# Side-chain edits in a minibinder against a methyltransferase type 11 domain

The target is a methyltransferase type 11 domain-containing protein from Candidatus Peregrinibacteria.

Target sequence: MLDMVNAVAARNGSILEIGNVLSHYANVCHDVLDKYEKGTNVIHEDVVTYAPQKTYDLICSISTIEHVGWDEDPKDSLKIVRALQNLKQLLSPGGMLIVSVPIQYNPHMDELIASNAFLPEQHFFKRVSLSNIWKPVQKKEALSSMYNEPYPFGNAITIGVFEKDG

Starting binder: MSSFTQELIKLGMIRQVLSGHFGDDPEARRRMVRIALRLLDTDDDEEAARFLEELREEMRRYEERRRRREQ

Here is the predicted structure of the unmutated complex.
Amino acid sequence: MLDMVNAVAARNGSILEIGNVLSHYANVCHDVLDKYEKGTNVIHEDVVTYAPQKTYDLICSISTIEHVGWDEDPKDSLKIVRALQNLKQLLSPGGMLIVSVPIQYNPHMDELIASNAFLPEQHFFKRVSLSNIWKPVQKKEALSSMYNEPYPFGNAITIGVFEKDG
Amino acid sequence: MSSFTQELIKLGMIRQVLSGHFGDDPEARRRMVRIALRLLDTDDDEEAARFLEELREEMRRYEERRRRREQ
Repeated sequence: MLDMVNAVAARNGSILEIGNVLSHYANVCHDVLDKYEKGTNVIHEDVVTYAPQKTYDLICSISTIEHVGWDEDPKDSLKIVRALQNLKQLLSPGGMLIVSVPIQYNPHMDELIASNAFLPEQHFFKRVSLSNIWKPVQKKEALSSMYNEPYPFGNAITIGVFEKDG
Repeated sequence: MSSFTQELIKLGMIRQVLSGHFGDDPEARRRMVRIALRLLDTDDDEEAARFLEELREEMRRYEERRRRREQ
């Protein structure tokens, strides 16, 4: 992820991160959208309604979208779909949206993945050790995994990719 | 598996720790992130198991403090 972000930044490309994640690893200069994160350098807007006067060459979201409409009261099962639609509209021509989510955290997210309604390109990985060792798997094997079992947090993830026509 | 995918997966684990129910206790959040980083950087399963137990203990302590505040 950081290498892709750095490559886009090196060509003066615009980058939006959904959720404040990369700043915990490196100094970042790109736009960060996080509805709840404390701090002065984060855009405090809802991902569904965020409407800037710019577009982005890269939009990335790391284990964040699965919380949309789920960590709320009342829950909103359609909010993820609206969020993804908004993010696609914010892409520049030839821009890329990359989203990773843990499987079996949000059942509405799982339904989108299972029905191929998440993003047109989906990749699946399963955790095979307590350390950070993962293997690529097929959708059915990923969706049969459990959250928090046998390892804490996600035991399978999906990475979704959307490339906007240029 | 590419280094991009491996890094994305590691970052996802840390985000899941950060997105837990620790938003009202930034010190507990920082401690849990530190433990999670050690868990993911070790290649020794016995050491990883110790860090996992430390992480679970931090989560239990946070939940106990939260429960007391809600009474």

All structures and binding effects described here are computed predictions, not measurements.

## Around the target's Ile62, Ser63 and Thr64

The first candidate, L8Y+M13I, alters the binder's first helix, where Leu8 rests against the target's Met1, Ile62, Ser100 and Ile159, and Met13 against its Phe153. With both edits in place, the binder is predicted to bind much as before, and the starting design remains the running best. Tyr8 adds hydrogen bonds to the target backbone at Ser61 and Ile98, while Ile13 trades Phe153 for Trp134. The separate effects may be small or may cancel.

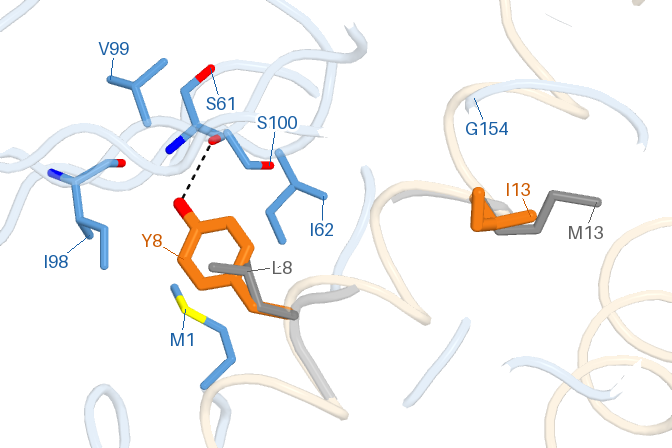
L8Y+M13I near the target's Met1, Ile62, Ile98 and Ser100, with old side chains in gray, new ones in orange and target residues in blue. Throughout, dashed lines are the polar contacts of just the one model drawn; the discussion ignores those that don't recur across predictions.

R15G+L39M replaces Arg15, which lies against the target's Val21 and Ser63 and hydrogen-bonds to Thr64, and second-helix Leu39, which grazes the target's Leu130. Computationally, this binder compares unfavorably with the running best. No reliable binding arrangement emerges. Glycine forfeits the side-chain contacts and tends to destabilize helices, but the pair does not separate the edits.

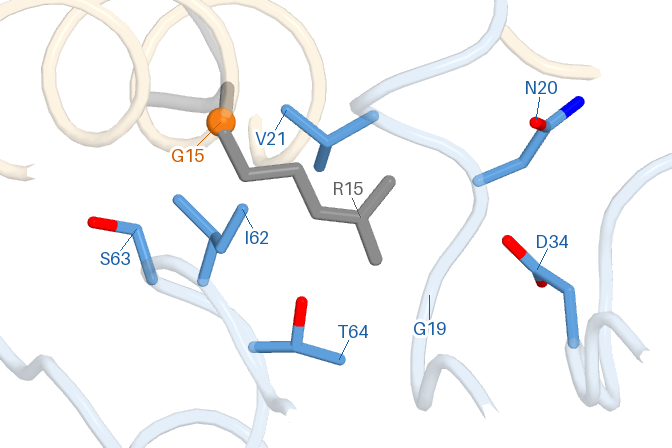
R15G beside the target's Val21, Ser63 and Thr64.

F4H+R15L changes the same arginine along with first-helix Phe4, which contacts the target's Met1, Met4 and Ile98. The variant is expected to bind far more weakly than the running best. Its placement is uncertain, but histidine may be too polar for that patch, and leucine cannot hydrogen-bond to Thr64.

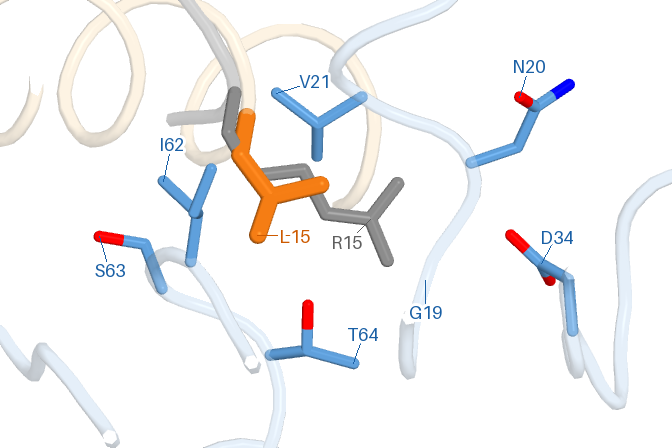
R15L with the target's Val21, Ser63 and Thr64.

R15Y+L52R pairs another Arg15 substitution with one at third-helix Leu52, which touches the target's Leu130 and Pro152. It is a large predicted loss for binding. No dependable complex forms in the model; a rigid ring replacing a flexible arginine, or a charge entering a nonpolar contact, could be responsible.

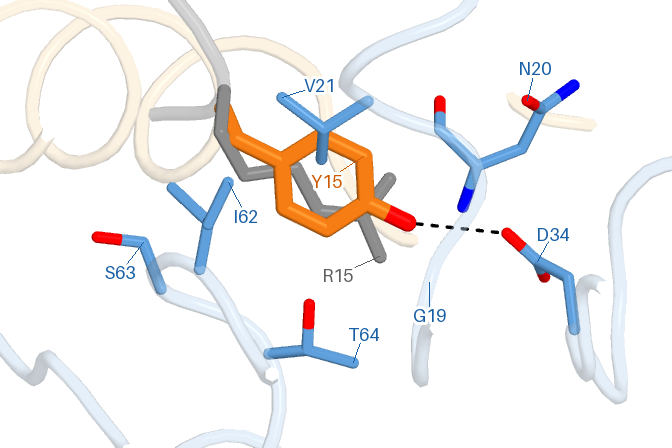
R15Y near the target's Val21, Ser63 and Thr64.

## Nonpolar contacts of the first and second helices

The binder's Ile9 sits against the target's Phe125, Trp134 and Ile157. Following I9L, the modelled complex is about equally stable, so the running best stands. Leucine keeps the same partners, suggesting that this hydrophobic site accepts either shape.

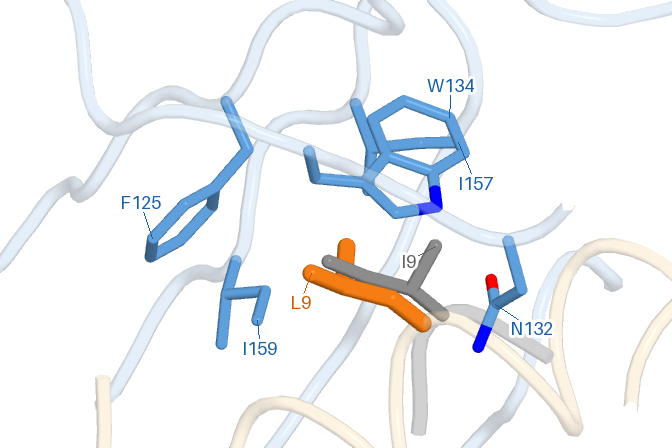
I9L among the target's Phe125, Trp134 and Ile157.

M13F puts a ring where the binder's Met13 meets the target's Phe153. Checked in silico, it looks like a wash and is not kept. Phe13 retains that contact and reaches the target's Pro152, so extra bulk seems tolerated without benefit.

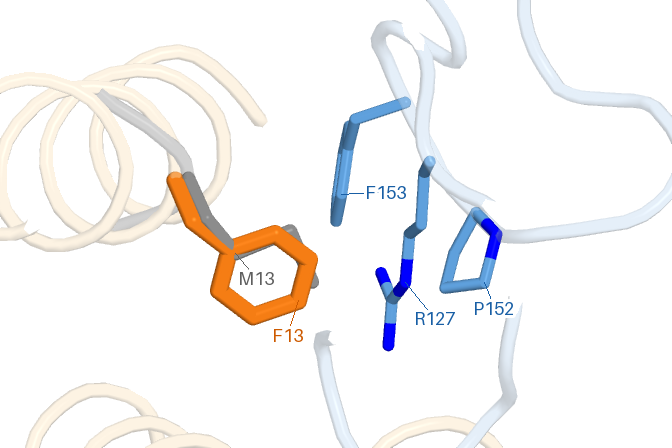
M13F beside the target's Pro152 and Phe153.

I14A shortens the binder residue that leans on the target's Tyr25. Once the edit is made, the binder is expected to hold the target more loosely. Its position becomes uncertain, perhaps because a methyl group covers too little of the tyrosine ring.

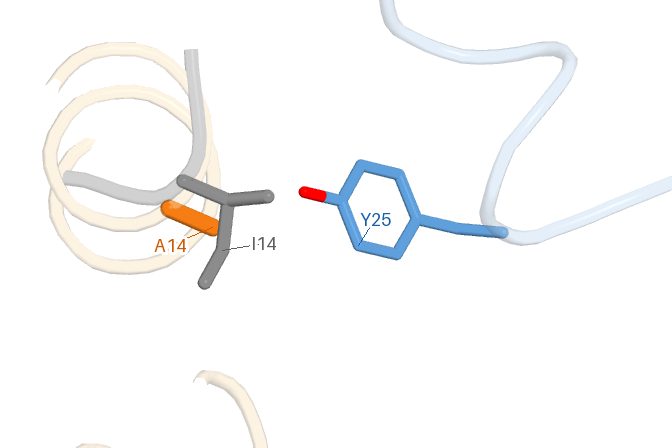
I14A next to the target's Tyr25.

L39F enlarges the binder's Leu39, which only brushes the target's Leu130. Computationally, it binds comparably to the running best, which is retained. The ring skims the target's Arg127 and Leu130, apparently without settling against either.

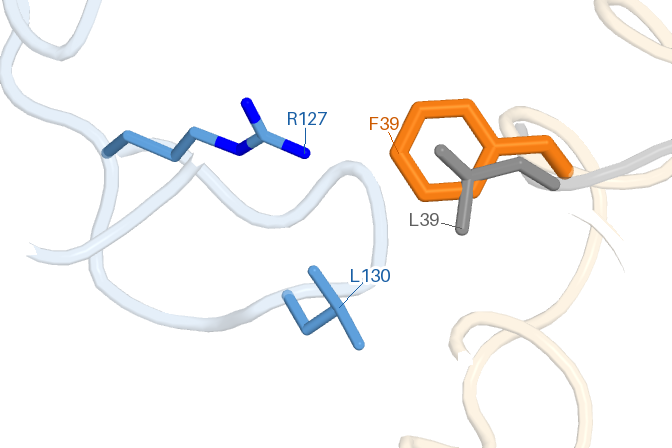
L39F near the target's Arg127 and Leu130.

L39K places a positive charge at the same marginal contact. This variant is predicted to show weaker binding than the running best. There is no trustworthy arrangement to inspect, but lysine may be a poor neighbor for the target's nonpolar Leu130 and positive Arg127.

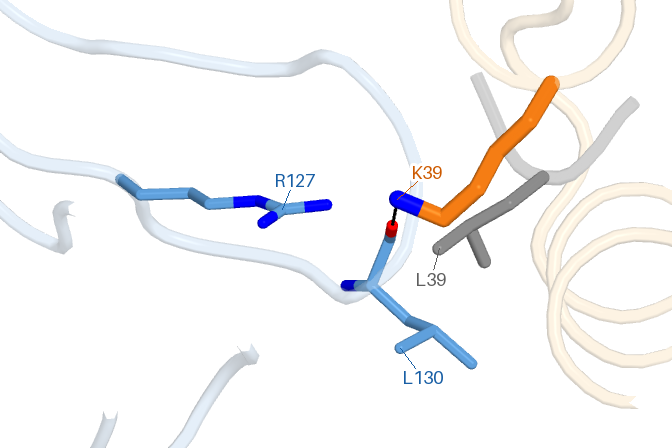
L39K with the target's Arg127 and Leu130.

F4I removes the binder ring that lies on the target's Met1, Met4 and Ile98. It is a predicted loss for binding. The complex cannot be modelled with confidence. Since isoleucine is also hydrophobic, the site probably needs the size or flatness of phenylalanine.

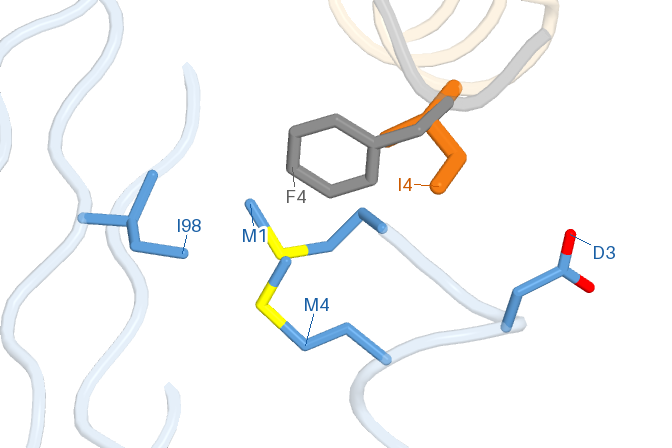
F4I near the target's Met1, Met4 and Ile98.

L39I shifts the branch point of the binder's Leu39, beside the target's Leu130. Following the edit, the computed complex is about as stable, and the running best is unchanged. Ile39 grazes the target's Arg127, Leu130, Ser131 and Asn132, probably too lightly to matter.

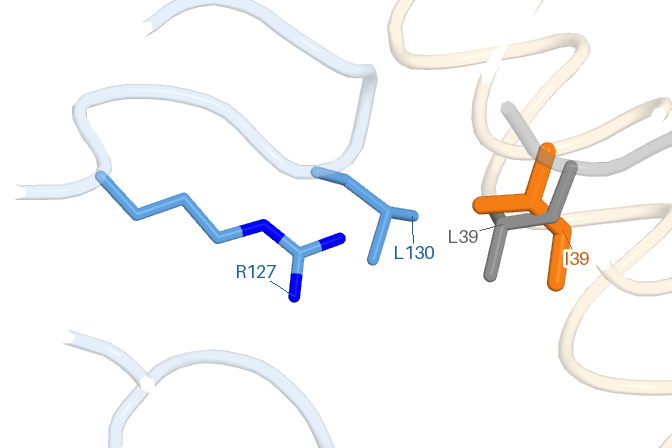
L39I beside the target's Arg127 and Leu130.

L39M, now alone, gives that loosely touching position an unbranched side chain. Checked in silico, it looks like an upgrade and becomes the running best. Met39 packs properly against the target's Leu130. Backbone hydrogen bonds also appear, linking the binder's Gln6 and Leu40 to the target's Asn132, and its Thr42 to the target's Ser131. Flexible methionine may let this target loop sit closer. The result also points to glycine as the likely liability in R15G+L39M.

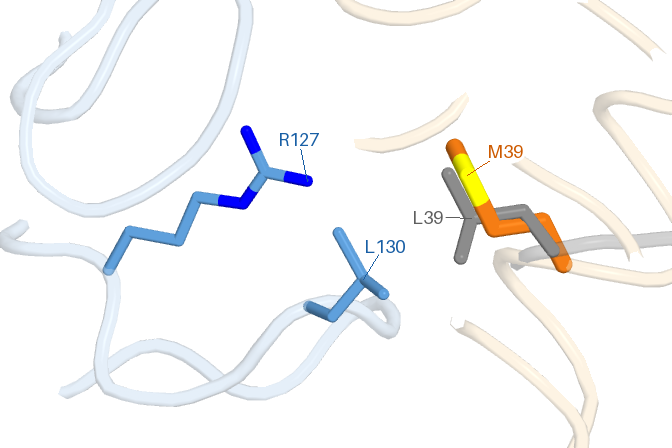
L39M with the target's Arg127 and Leu130.

## The first helix from Leu8 to Gln16

L8I, made on the Met39 design, reshapes a binder residue that contacts the target's Ile62, Ser100 and Ile159. With it in place, the binder is predicted to bind far more loosely. Ile8 touches Met1 and Ile159 but loses Ile62 and Ser100. Branching next to the backbone probably limits its reach, whereas leucine and tyrosine both extend to those residues.

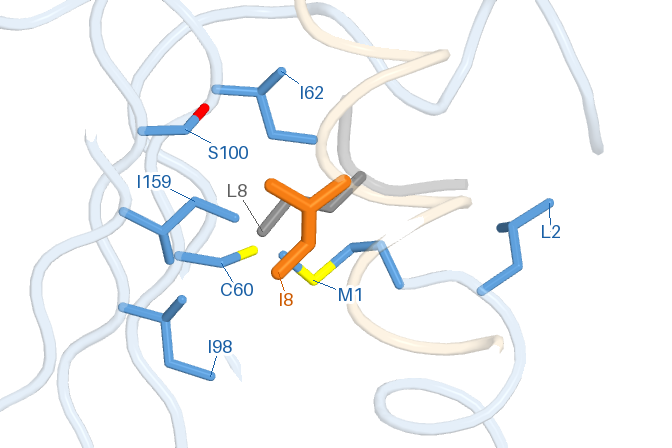
L8I among the target's Met1, Ile62, Ser100 and Ile159.

K10R+M13L edits the binder's Lys10, against the target's Asn132, and Met13, which now spans the target's Trp134 and Phe153. Computationally, the pair binds less favorably than the running best. Arg10 keeps its partner, while Leu13 exchanges Phe153 for Arg127, and the binder's Leu37 leaves the target's Tyr25. The lost aromatic contacts may matter, although neither edit is isolated.

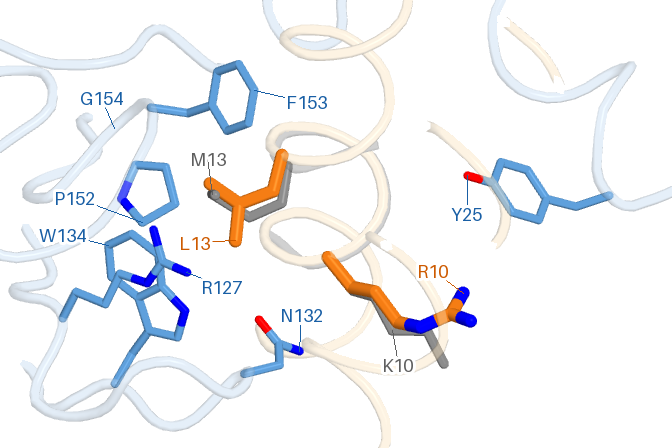
K10R+M13L near the target's Arg127, Asn132, Trp134 and Phe153.

G12Q+R15Q replaces the binder's Gly12, whose backbone hydrogen-bonds to the target's Ser63, and Arg15, the partner of Thr64. The variant is expected to show weaker binding than the running best. Gln12 hydrogen-bonds to the target's Ser63 and Ser100, but Gln15 misses Thr64, and the binder's Gln6 and Lys10 release the target's Asn132. The new bonds apparently do not compensate.

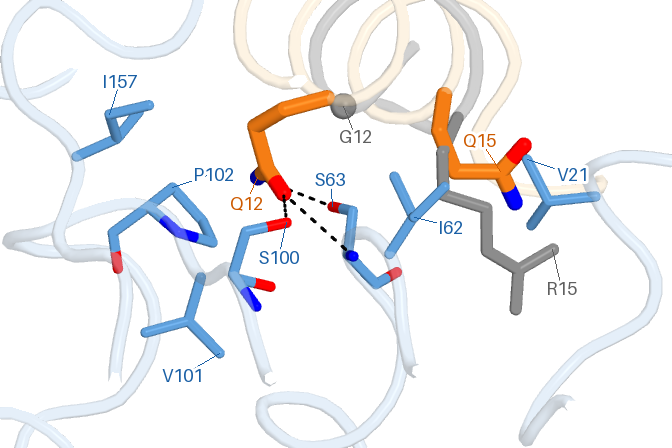
G12Q+R15Q beside the target's Val21, Ser63 and Ser100.

M13A trims the binder side chain between the target's Trp134 and Phe153. It is a large predicted loss for binding. No convincing complex results, plausibly because alanine leaves the space between the rings unfilled.

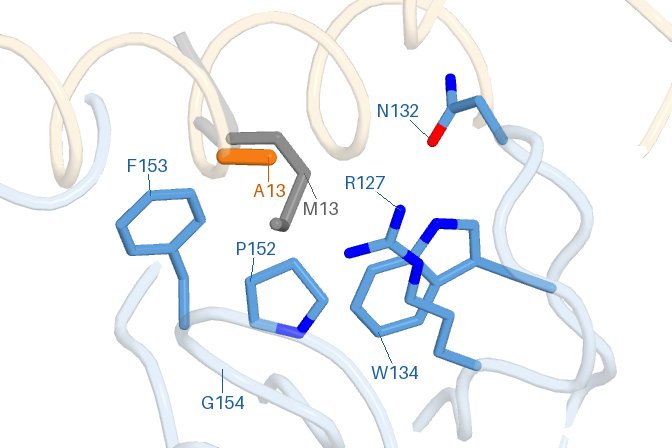
M13A near the target's Trp134 and Phe153.

Q16E charges the binder's Gln16, which rests on the target's Pro102 and Phe153 and hydrogen-bonds to the Gly154 backbone. Following the edit, the modelled complex is less stable. Glu16 keeps these contacts and adds a hydrogen bond to the target's Tyr147, so its contacts do not explain the loss. Burying a carboxylate may be costly, and the binder's Glu7 also approaches the target's like-charged Asp3.

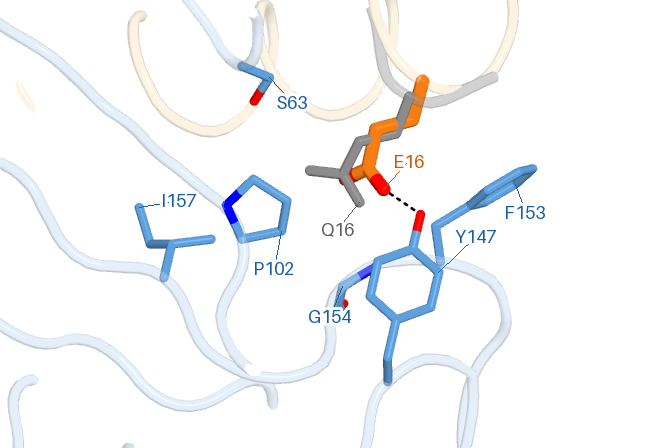
Q16E among the target's Pro102, Tyr147, Phe153 and Gly154.

M13I, without L8Y this time, again replaces the binder methionine touching the target's Trp134 and Phe153. Checked in silico, it looks like an upgrade and is carried forward. Ile13 holds both rings and adds the target's Gly154, although the binder's Gly12 loses its bond to Ser63. A compact branched side chain seems to fit well here. The earlier neutral result may reflect the presence of Tyr8 or the absence of Met39.

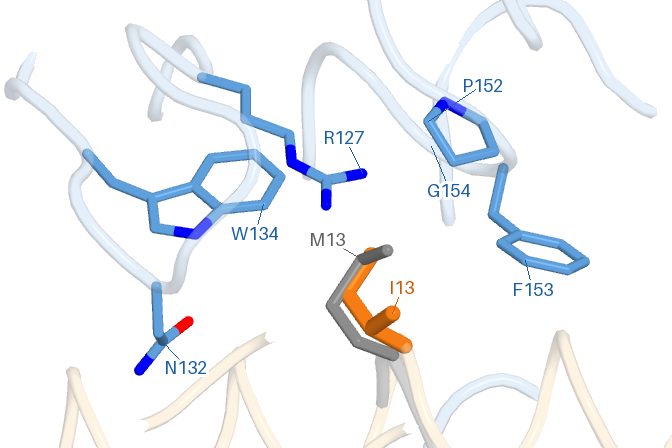
M13I with the target's Trp134, Phe153 and Gly154.

I9L+G12S alters the binder's Ile9, against the target's Phe125, Trp134 and Ile157, and Gly12, now only skimming the target's Ile62 and Ser63. Once both edits are made, the binder is predicted to bind more tightly, and it becomes the running best. Leu9 additionally reaches the target's Ile159, and Ser12 hydrogen-bonds to its Ser100, though the binder's Ile14 leaves Tyr25. I9L was neutral on the starting design, which hints at a role for serine, but the changed background prevents assigning credit.

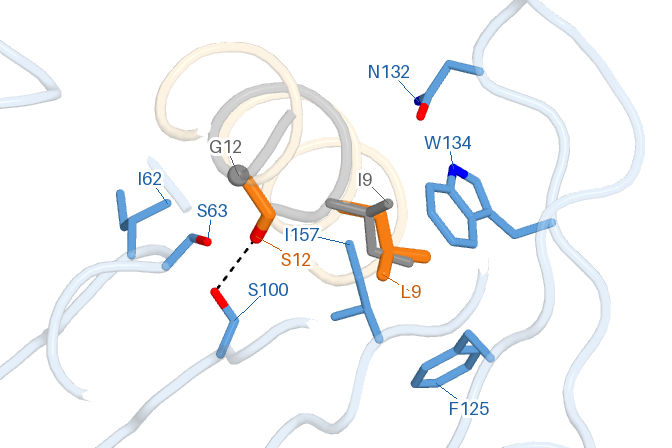
I9L+G12S near the target's Ser100, Phe125, Trp134 and Ile157.

## What the target asks of a binder

The best design carries I9L+G12S+M13I+L39M. It is predicted to bind far better than the starting design, with a confidently modelled interface.

Final binder: MSSFTQELLKLSIIRQVLSGHFGDDPEARRRMVRIALRMLDTDDDEEAARFLEELREEMRRYEERRRRREQ

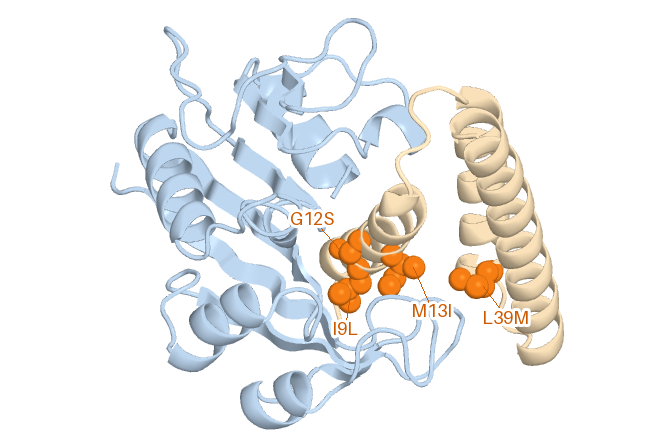
The final complex, with the target in pale blue, the binder in pale orange and side chains that differ from the start as orange spheres.

The predictions favor an interface carried by the binder's first helix and a row of well-fitted nonpolar side chains. These are phenylalanine at position 4 for the target's Met1, Met4 and Ile98; leucine at 8, long enough to reach Ile62 and Ser100; leucine or isoleucine at 9 for Phe125 and Trp134; and isoleucine at 13 between Trp134 and Phe153. At 14, isoleucine is preferred to alanine, although its Tyr25 contact does not persist.

Among polar residues, the predictions favor serine at 12, alongside Leu9, for the target's Ser100, and neutral glutamine at 16 for the Gly154 backbone. Arginine at 15, bonded to the target's Thr64, appears worth keeping: every candidate replacing it fares worse, though each also carries another edit. On the second helix, methionine is favored at 39, perhaps for helping the binder meet the target's Leu130–Asn132 loop, since it is not itself a main contact in the final complex.

The predictions disfavor isoleucine at binder positions 4 and 8, alanine at 13 and 14, glutamate at 16 and lysine at 39. Additional hydrogen bonds alone do not ensure better predicted binding to this target.